The target is the archaeal large ribosomal subunit protein eL24.

Target sequence: MTIMVKCSFCGTNIEPGTGKMFVKKDGKILYFCSRKCEKNLLVLKRKPRDTRWTAEAAAVKEGSKQ

Starting minibinder sequence: SEEYFEFNYNDDPEKTATTIETMIERLLKEAGKPKAAKKVKKIARREVKRAAKKAKSRLEFWLLVEQVIRKIIKLIRKIINS

Folding the sequences together gives this model.
């Protein structure tokens, strides 16, 4: 079984068997590829769409440049 | 809230089971259903032990643990909504 898990902050694919899984109080599961992304989301409380180097920010920017 | 439950790739089955049990206790207590926690914790520990026996690698265990966690969250949600 091949599972492609994406980082909850930057949106890149996480290699199987690496990273961390966090389960939030509401039951949402978060995956992080690195401590950088973990800190950005959990400590610095940055939003992916507001952080220019993330996939979500790129998608939002492409949608608004029309 | 900043409340979350951390599961690391390198956690052994006992650590994993303990973290899931803590999650179950917290979620059911906050929802006013603390009496249900004992049964759900028993199910979770059984499922983690089964995953540990079934897994042929650390990666397979990690993937099975994710499925156990999703099953337990669904069970908790059903209890809370009942």
């Amino acid at each position: 079984m091949t599972i492609m898990v994406k980082c909850s902050f930057c949106g890149t694919n996480i290699e199987p068997g690496t990273g961390k899984m966090f389960v939030k109080k509401d039951g949402k599961i978060l995956y992080f590829c690195s401590r950088k992304c973990e800190k950005n989301l959990l400590v610095l409380k940055r939003k992916p769409r507001d952080t220019r180097w993330t996939a979500e920010a790129a998608a939002v920017k492409e949608g608004s440049k029309q | 809230s900043e409340e979350y439950f951390e599961f690391n790739y390198n956690d052994d089955p006992e650590k994993t089971a303990t973290t899931i049990e803590t999650m179950i206790e917290r979620l059911l207590k906050e929802a006013g259903k603390p009496k249900a926690a004992k049964k759900v914790k028993k199910i979770a520990r059984r499922e983690v032990k089964r995953a540990a026996k079934k897994a042929k690698s650390r990666l397979e265990f990690w993937l099975l643990v994710e499925q156990v966690i999703r099953k337990i969250i669904k069970l908790i949600r059903k209890i809370i909504n009942s």

All structures and changes in binding described here are computational predictions, not measurements.

## Mutant 1: E2P

E2P leaves predicted binding about the same as in the starting design, which remains the current lead. The binder's E2, in the N-terminal loop, only grazes target L42 and K45, and proline makes no lasting contact, so there appears to be little to lose.

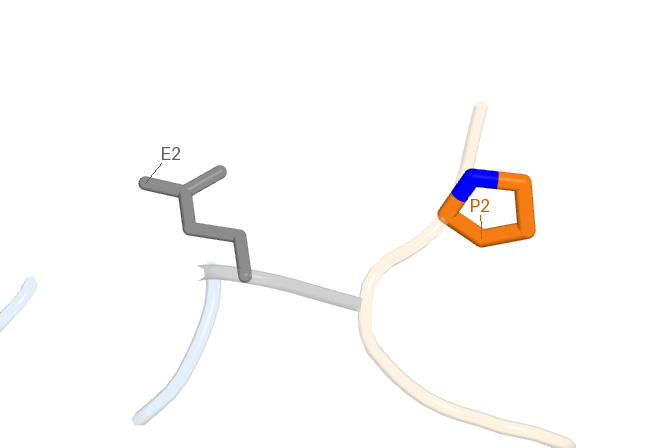
E2P, with the old binder laid onto the new pose, the old side chain in gray and the new in orange; target residues, blue in close-ups, are too distant to draw. Only one of the repeated predictions is pictured each time, with dashes for its possible hydrogen bonds; the description keeps to bonds found in a majority of the models.

## Mutant 2: Y9A/R58P

Y9A/R58P is a better predicted binder and becomes the current lead. In the loop after the binder's strand, Y9 rests against target G17; alanine keeps that contact, adds target T18 and forms a backbone hydrogen bond with target G19. Removing the ring may let the backbones approach each other. Binder position 58, in helix 3, has no stable target contact before or after, but neither mutation is tested alone.

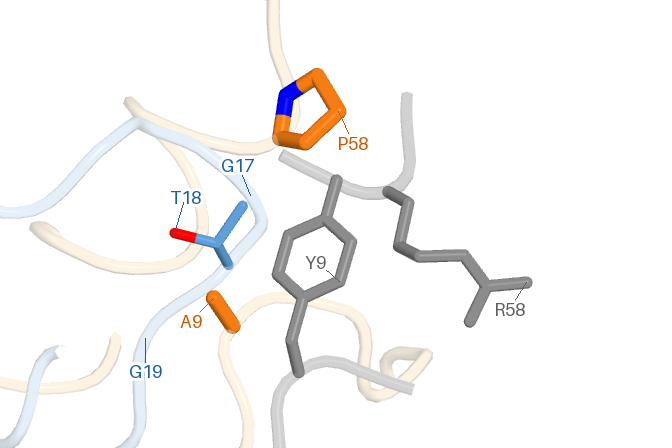
Y9A/R58P with target G17, T18 and G19.

## Mutant 3: A9Q

With A9Q, predicted binding is essentially unchanged, and alanine stays. Glutamine preserves the backbone bond to target G19, reaches target P16 and hydrogen-bonds to the backbone of target G17 and T18. The contacts do not explain why these additions bring no gain.

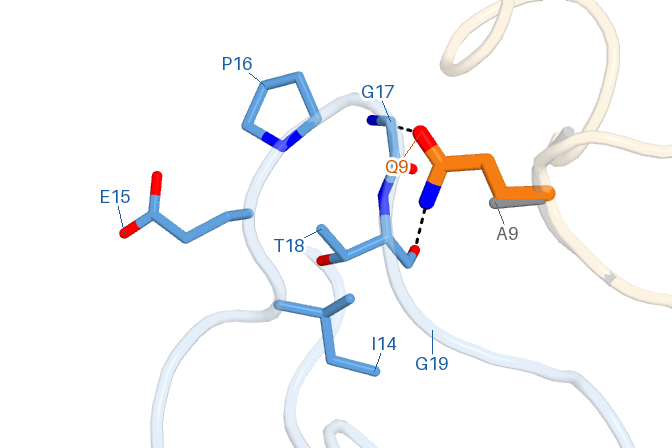
A9Q beside the target loop from I14 to G19.

## Mutant 4: E30F/L63F

E30F/L63F gives a poorer predicted binder and is discarded. In binder helix 1, F30 lies against target K25 but cannot form the salt bridge that E30 makes with it. In helix 3, a faint contact from L63 to target V5 gives way to F63 packing against target I3. The lost charge pair is a plausible cause, although the added bulk at position 63 could also contribute.

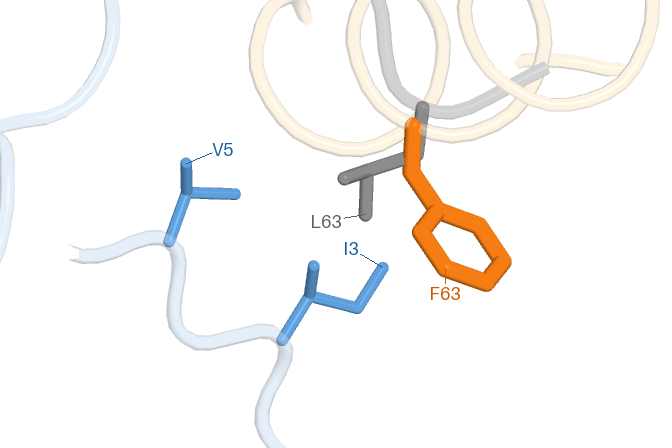
L63F with target I3 and V5.

## Mutant 5: E66L

The E66L mutant is a poorer predicted binder, so the current lead stands. From binder helix 3, E66 packs against target M21 and I29 and hydrogen-bonds to target Y31. A leucine side chain cannot make that bond, which may account for the decline. The mutant cannot be placed on the target with confidence, however, so its contacts are uncertain.

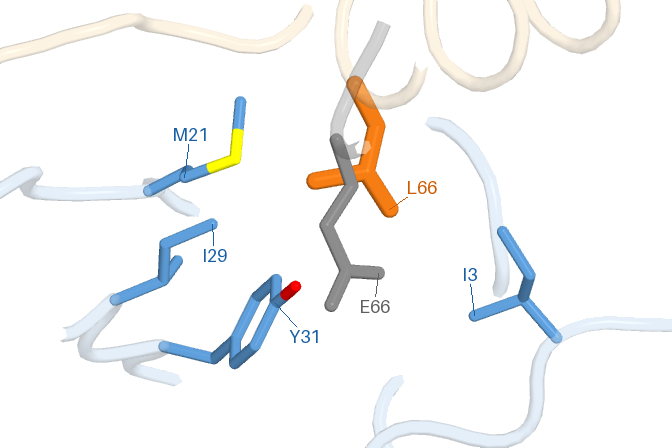
E66L with target I3, M21, I29 and Y31.

## Mutant 6: E6W/N8Y

Combining E6W and N8Y yields a poorer predicted binder, and neither is kept. On the binder's strand, E6 contacts target K20 and F22, forming a salt bridge with the lysine. Tryptophan spreads further, onto target M21, F32, E38 and L42, but forfeits the bridge, while Y8 firms up N8's marginal contact with target K20. Binder Y4 also loses target L42, and binder F7 stops packing against target M21, suggesting that the large rings disturb their neighbors.

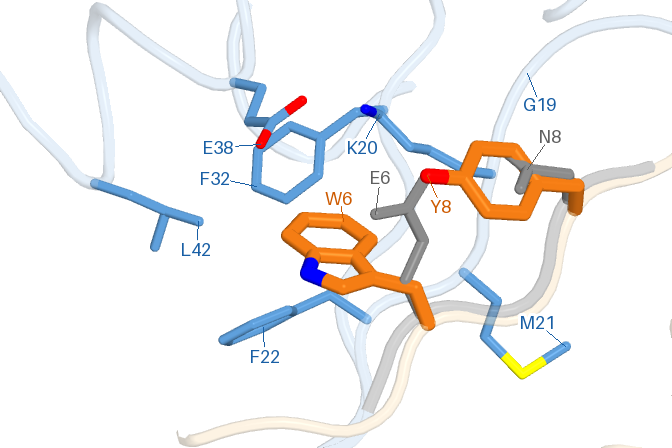
E6W/N8Y with target residues including K20, F22, F32, E38 and L42.

## Mutant 7: N8S/A9Q

N8S/A9Q is about as good a predicted binder as the current lead and is not adopted. Serine, like asparagine, only brushes target G19 and K20. Unlike alanine, glutamine hydrogen-bonds to the backbone of target E15, G17 and T18. Elsewhere, binder E3 trades its backbone bond with target K25 for a salt bridge. The extra hydrogen bonds may do little more than replace bonds to water.

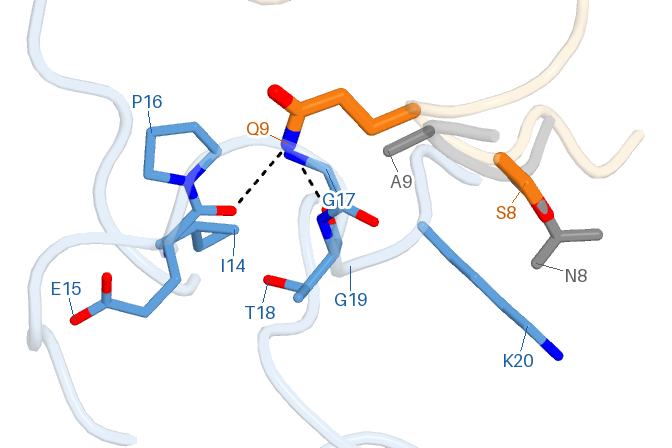
N8S/A9Q with target residues I14 through K20.

## Mutant 8: W62L

W62L produces a far better predicted binder, which takes over as the current lead. In binder helix 3, tryptophan contacts target G19, K20, M21 and Y31, and leucine retains all but G19. Binder N10 gains a hydrogen bond to the target G17 backbone, and binder E3 switches from a backbone bond to a salt bridge with target K25. Binder A9 and I73 lose contact with target G17 and G27, respectively. The smaller hydrophobic side chain probably lets the binder settle into a better fit.

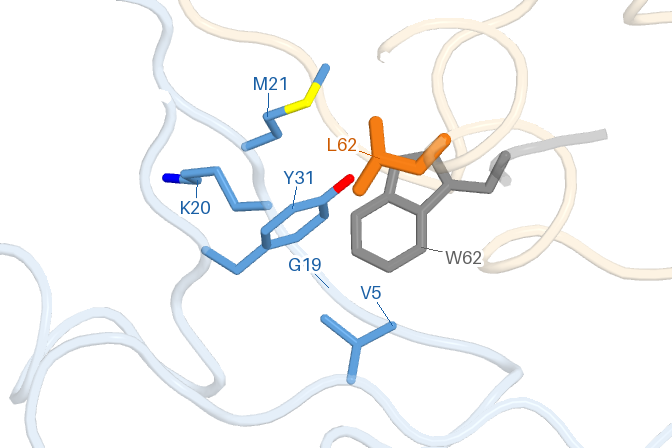
W62L with target V5, G19, K20, M21 and Y31.

## Mutant 9: E60A

E60A makes no appreciable difference to predicted binding and is not carried forward. E60, in binder helix 3, leans on target I3, whereas alanine has no persistent partner. This contact near the target's N-terminus seems dispensable.

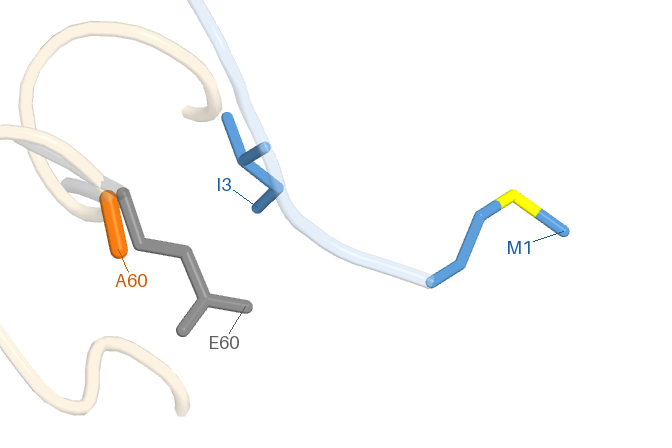
E60A with target M1 and I3.

## Mutant 10: S57M

S57M makes a better predicted binder and joins the current lead. In the loop before binder helix 3, serine scarcely reaches target P16, while methionine packs against it. Covering the proline ring with a longer nonpolar side chain likely outweighs the loss of contact between binder L63 and target I3.

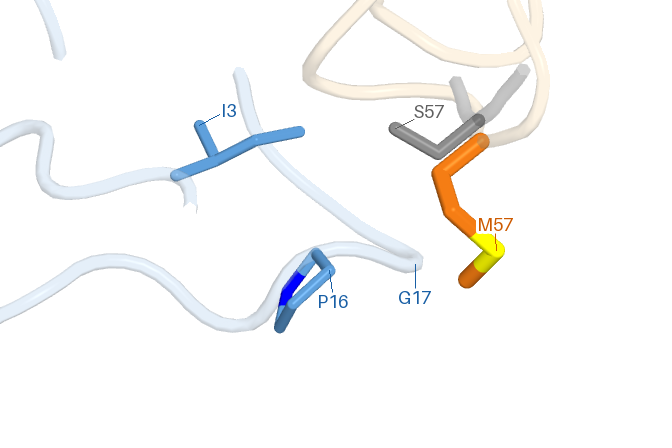
S57M with target I3, P16 and G17.

## Mutant 11: N8P

N8P is a far poorer predicted binder and is rejected. In the current lead, binder N8 packs against target K20; proline only skims that residue and target G19. Binder A9 stops packing against target G19, and binder L59 loses both target I14 and its backbone bond to target P16. Because serine was tolerated here alongside A9Q, the likely problem is proline's constrained backbone, which lacks an amide hydrogen and may distort the end of the strand.

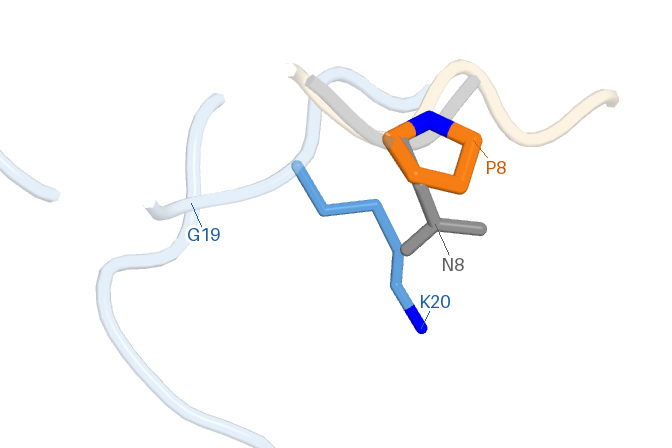
N8P with target G19 and K20.

## Mutant 12: D12S

Predicted binding holds level with D12S, and the current lead is retained. Neither residue at this binder loop position engages the target consistently. A salt bridge between binder E2 and target K45 disappears at no evident cost.

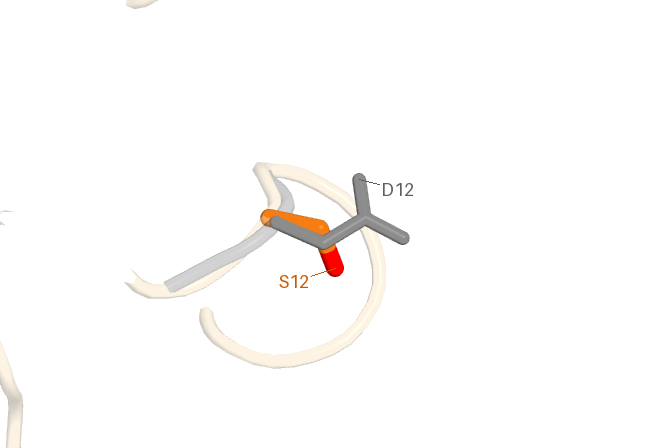
D12S, with no target residue near enough to draw.

## Mutant 13: Y4M/L63V

Y4M/L63V is a better predicted binder, and both mutations enter the current lead. On the binder's strand, methionine covers the same target residues as tyrosine: F22, K24 and L42. In helix 3, L63 packs against target V5, whereas valine makes only glancing contact with target I3, V5 and Y31. A more adaptable side chain at position 4 or less crowding at 63 could help, but the contacts offer no clear explanation and the effects are not separated.

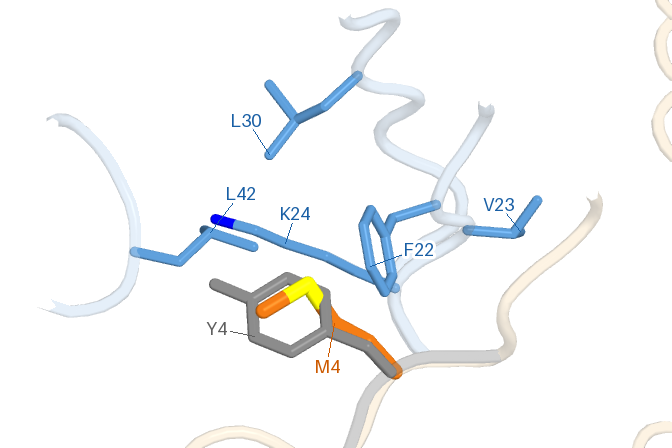
Y4M with target F22, V23, K24, L30 and L42.

## Mutant 14: E6L/V65L

E6L/V65L results in a poorer predicted binder and is set aside. Leucine at binder position 6 still touches target K20 and F22 but lacks the salt bridge. In helix 3, L65 packs against target M21, which V65 hardly reaches. Meanwhile, binder E66 loses target M21 and binder N8 loses target K20. The shared decline with E6W/N8Y suggests that the charge at position 6 matters, though neither mutant isolates it.

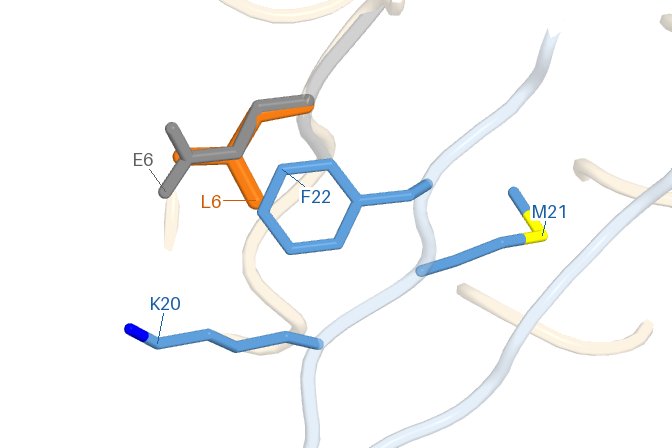
E6L with target K20, M21 and F22.

## Mutant 15: L62V

With L62V, the design becomes a far poorer predicted binder, so leucine stays. Binder L62 sits against target G19, K20, M21 and Y31, and valine maintains none of these contacts. Binder A9, N10 and M57 also lose interactions with target G19, G17 and P16, respectively. Together with W62L, this implies a narrow preference: tryptophan may be too bulky, and β-branched valine too short or less suited to the helix.

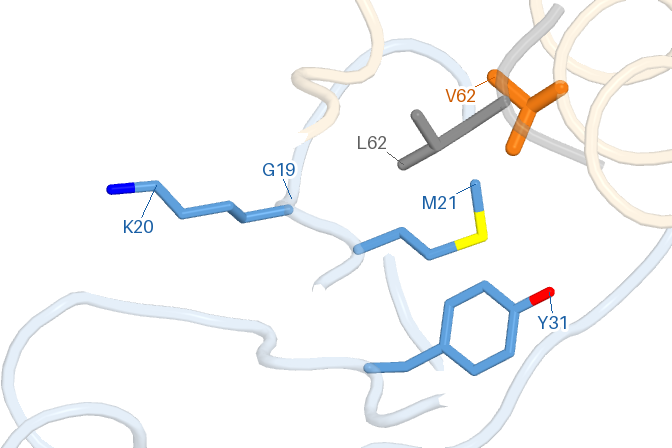
L62V with target G19, K20, M21 and Y31.

## Mutant 16: P58N/E66F

P58N/E66F is a much poorer predicted binder than the current lead and is dropped. Binder P58 now rests on target G17, a contact that asparagine loses. F66 keeps target M21 and I29 and adds V5, but gives up E66's packing and hydrogen bond with target Y31. Binder A9, N10 and M57 again lose contacts along the target loop. The result agrees with E66L, although removing proline from the start of helix 3 may share the blame.

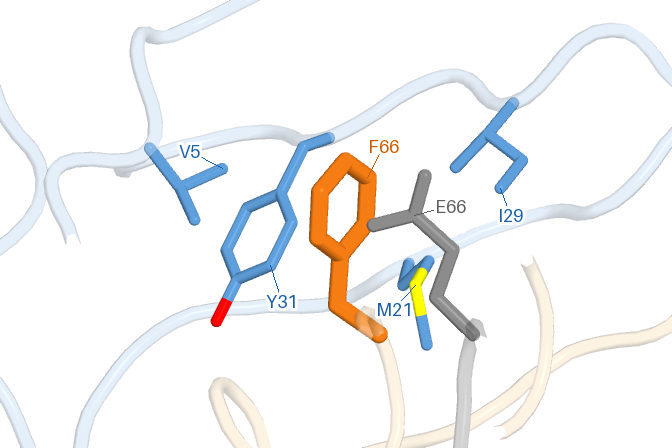
E66F with target V5, M21, I29 and Y31.

## Final design and target preferences

The best design carries Y4M/Y9A/S57M/R58P/W62L/L63V. It is a far better predicted binder than the starting design, and its interface is modelled with confidence.

Final sequence: SEEMFEFNANDDPEKTATTIETMIERLLKEAGKPKAAKKVKKIARREVKRAAKKAKMPLEFLVLVEQVIRKIIKLIRKIINS

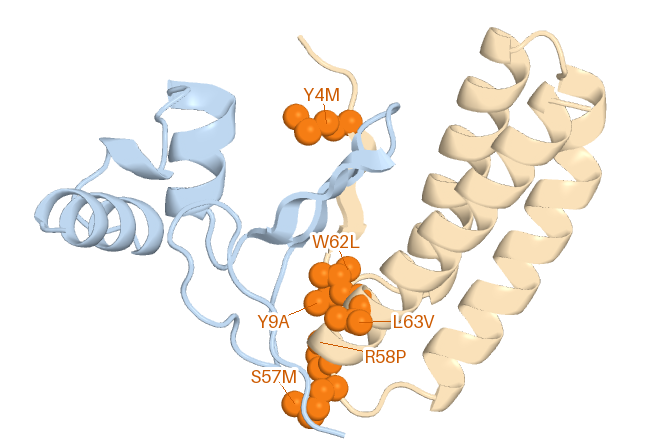
The final complex, with the target in pale blue, the binder in pale orange and side chains that differ from the start as orange spheres.

The predictions favor a binder whose strand pairs with the target's, with backbone hydrogen bonds from binder F5, F7 and the adjoining A9 to target V23, M21 and G19, respectively. Around this pairing, they prefer nonaromatic hydrophobic side chains. The clearest cases are leucine at binder position 62, against target M21 and Y31, and methionine at 57, against target P16. Binder L59 also lines the target loop, while M4, A9, P58 and V63 have support from paired mutations.

Glutamate is favored at binder position 66, where it bonds to target Y31, and more tentatively at 6 and 30, opposite target K20 and K25. Binder positions 2, 12 and 60 appear indifferent to the substitutions tried, and extra hydrogen bonds from position 9 add no predicted benefit. The predictions argue against hydrophobic replacements for the glutamates at 6, 30 and 66, proline at position 8, and either tryptophan or valine at position 62.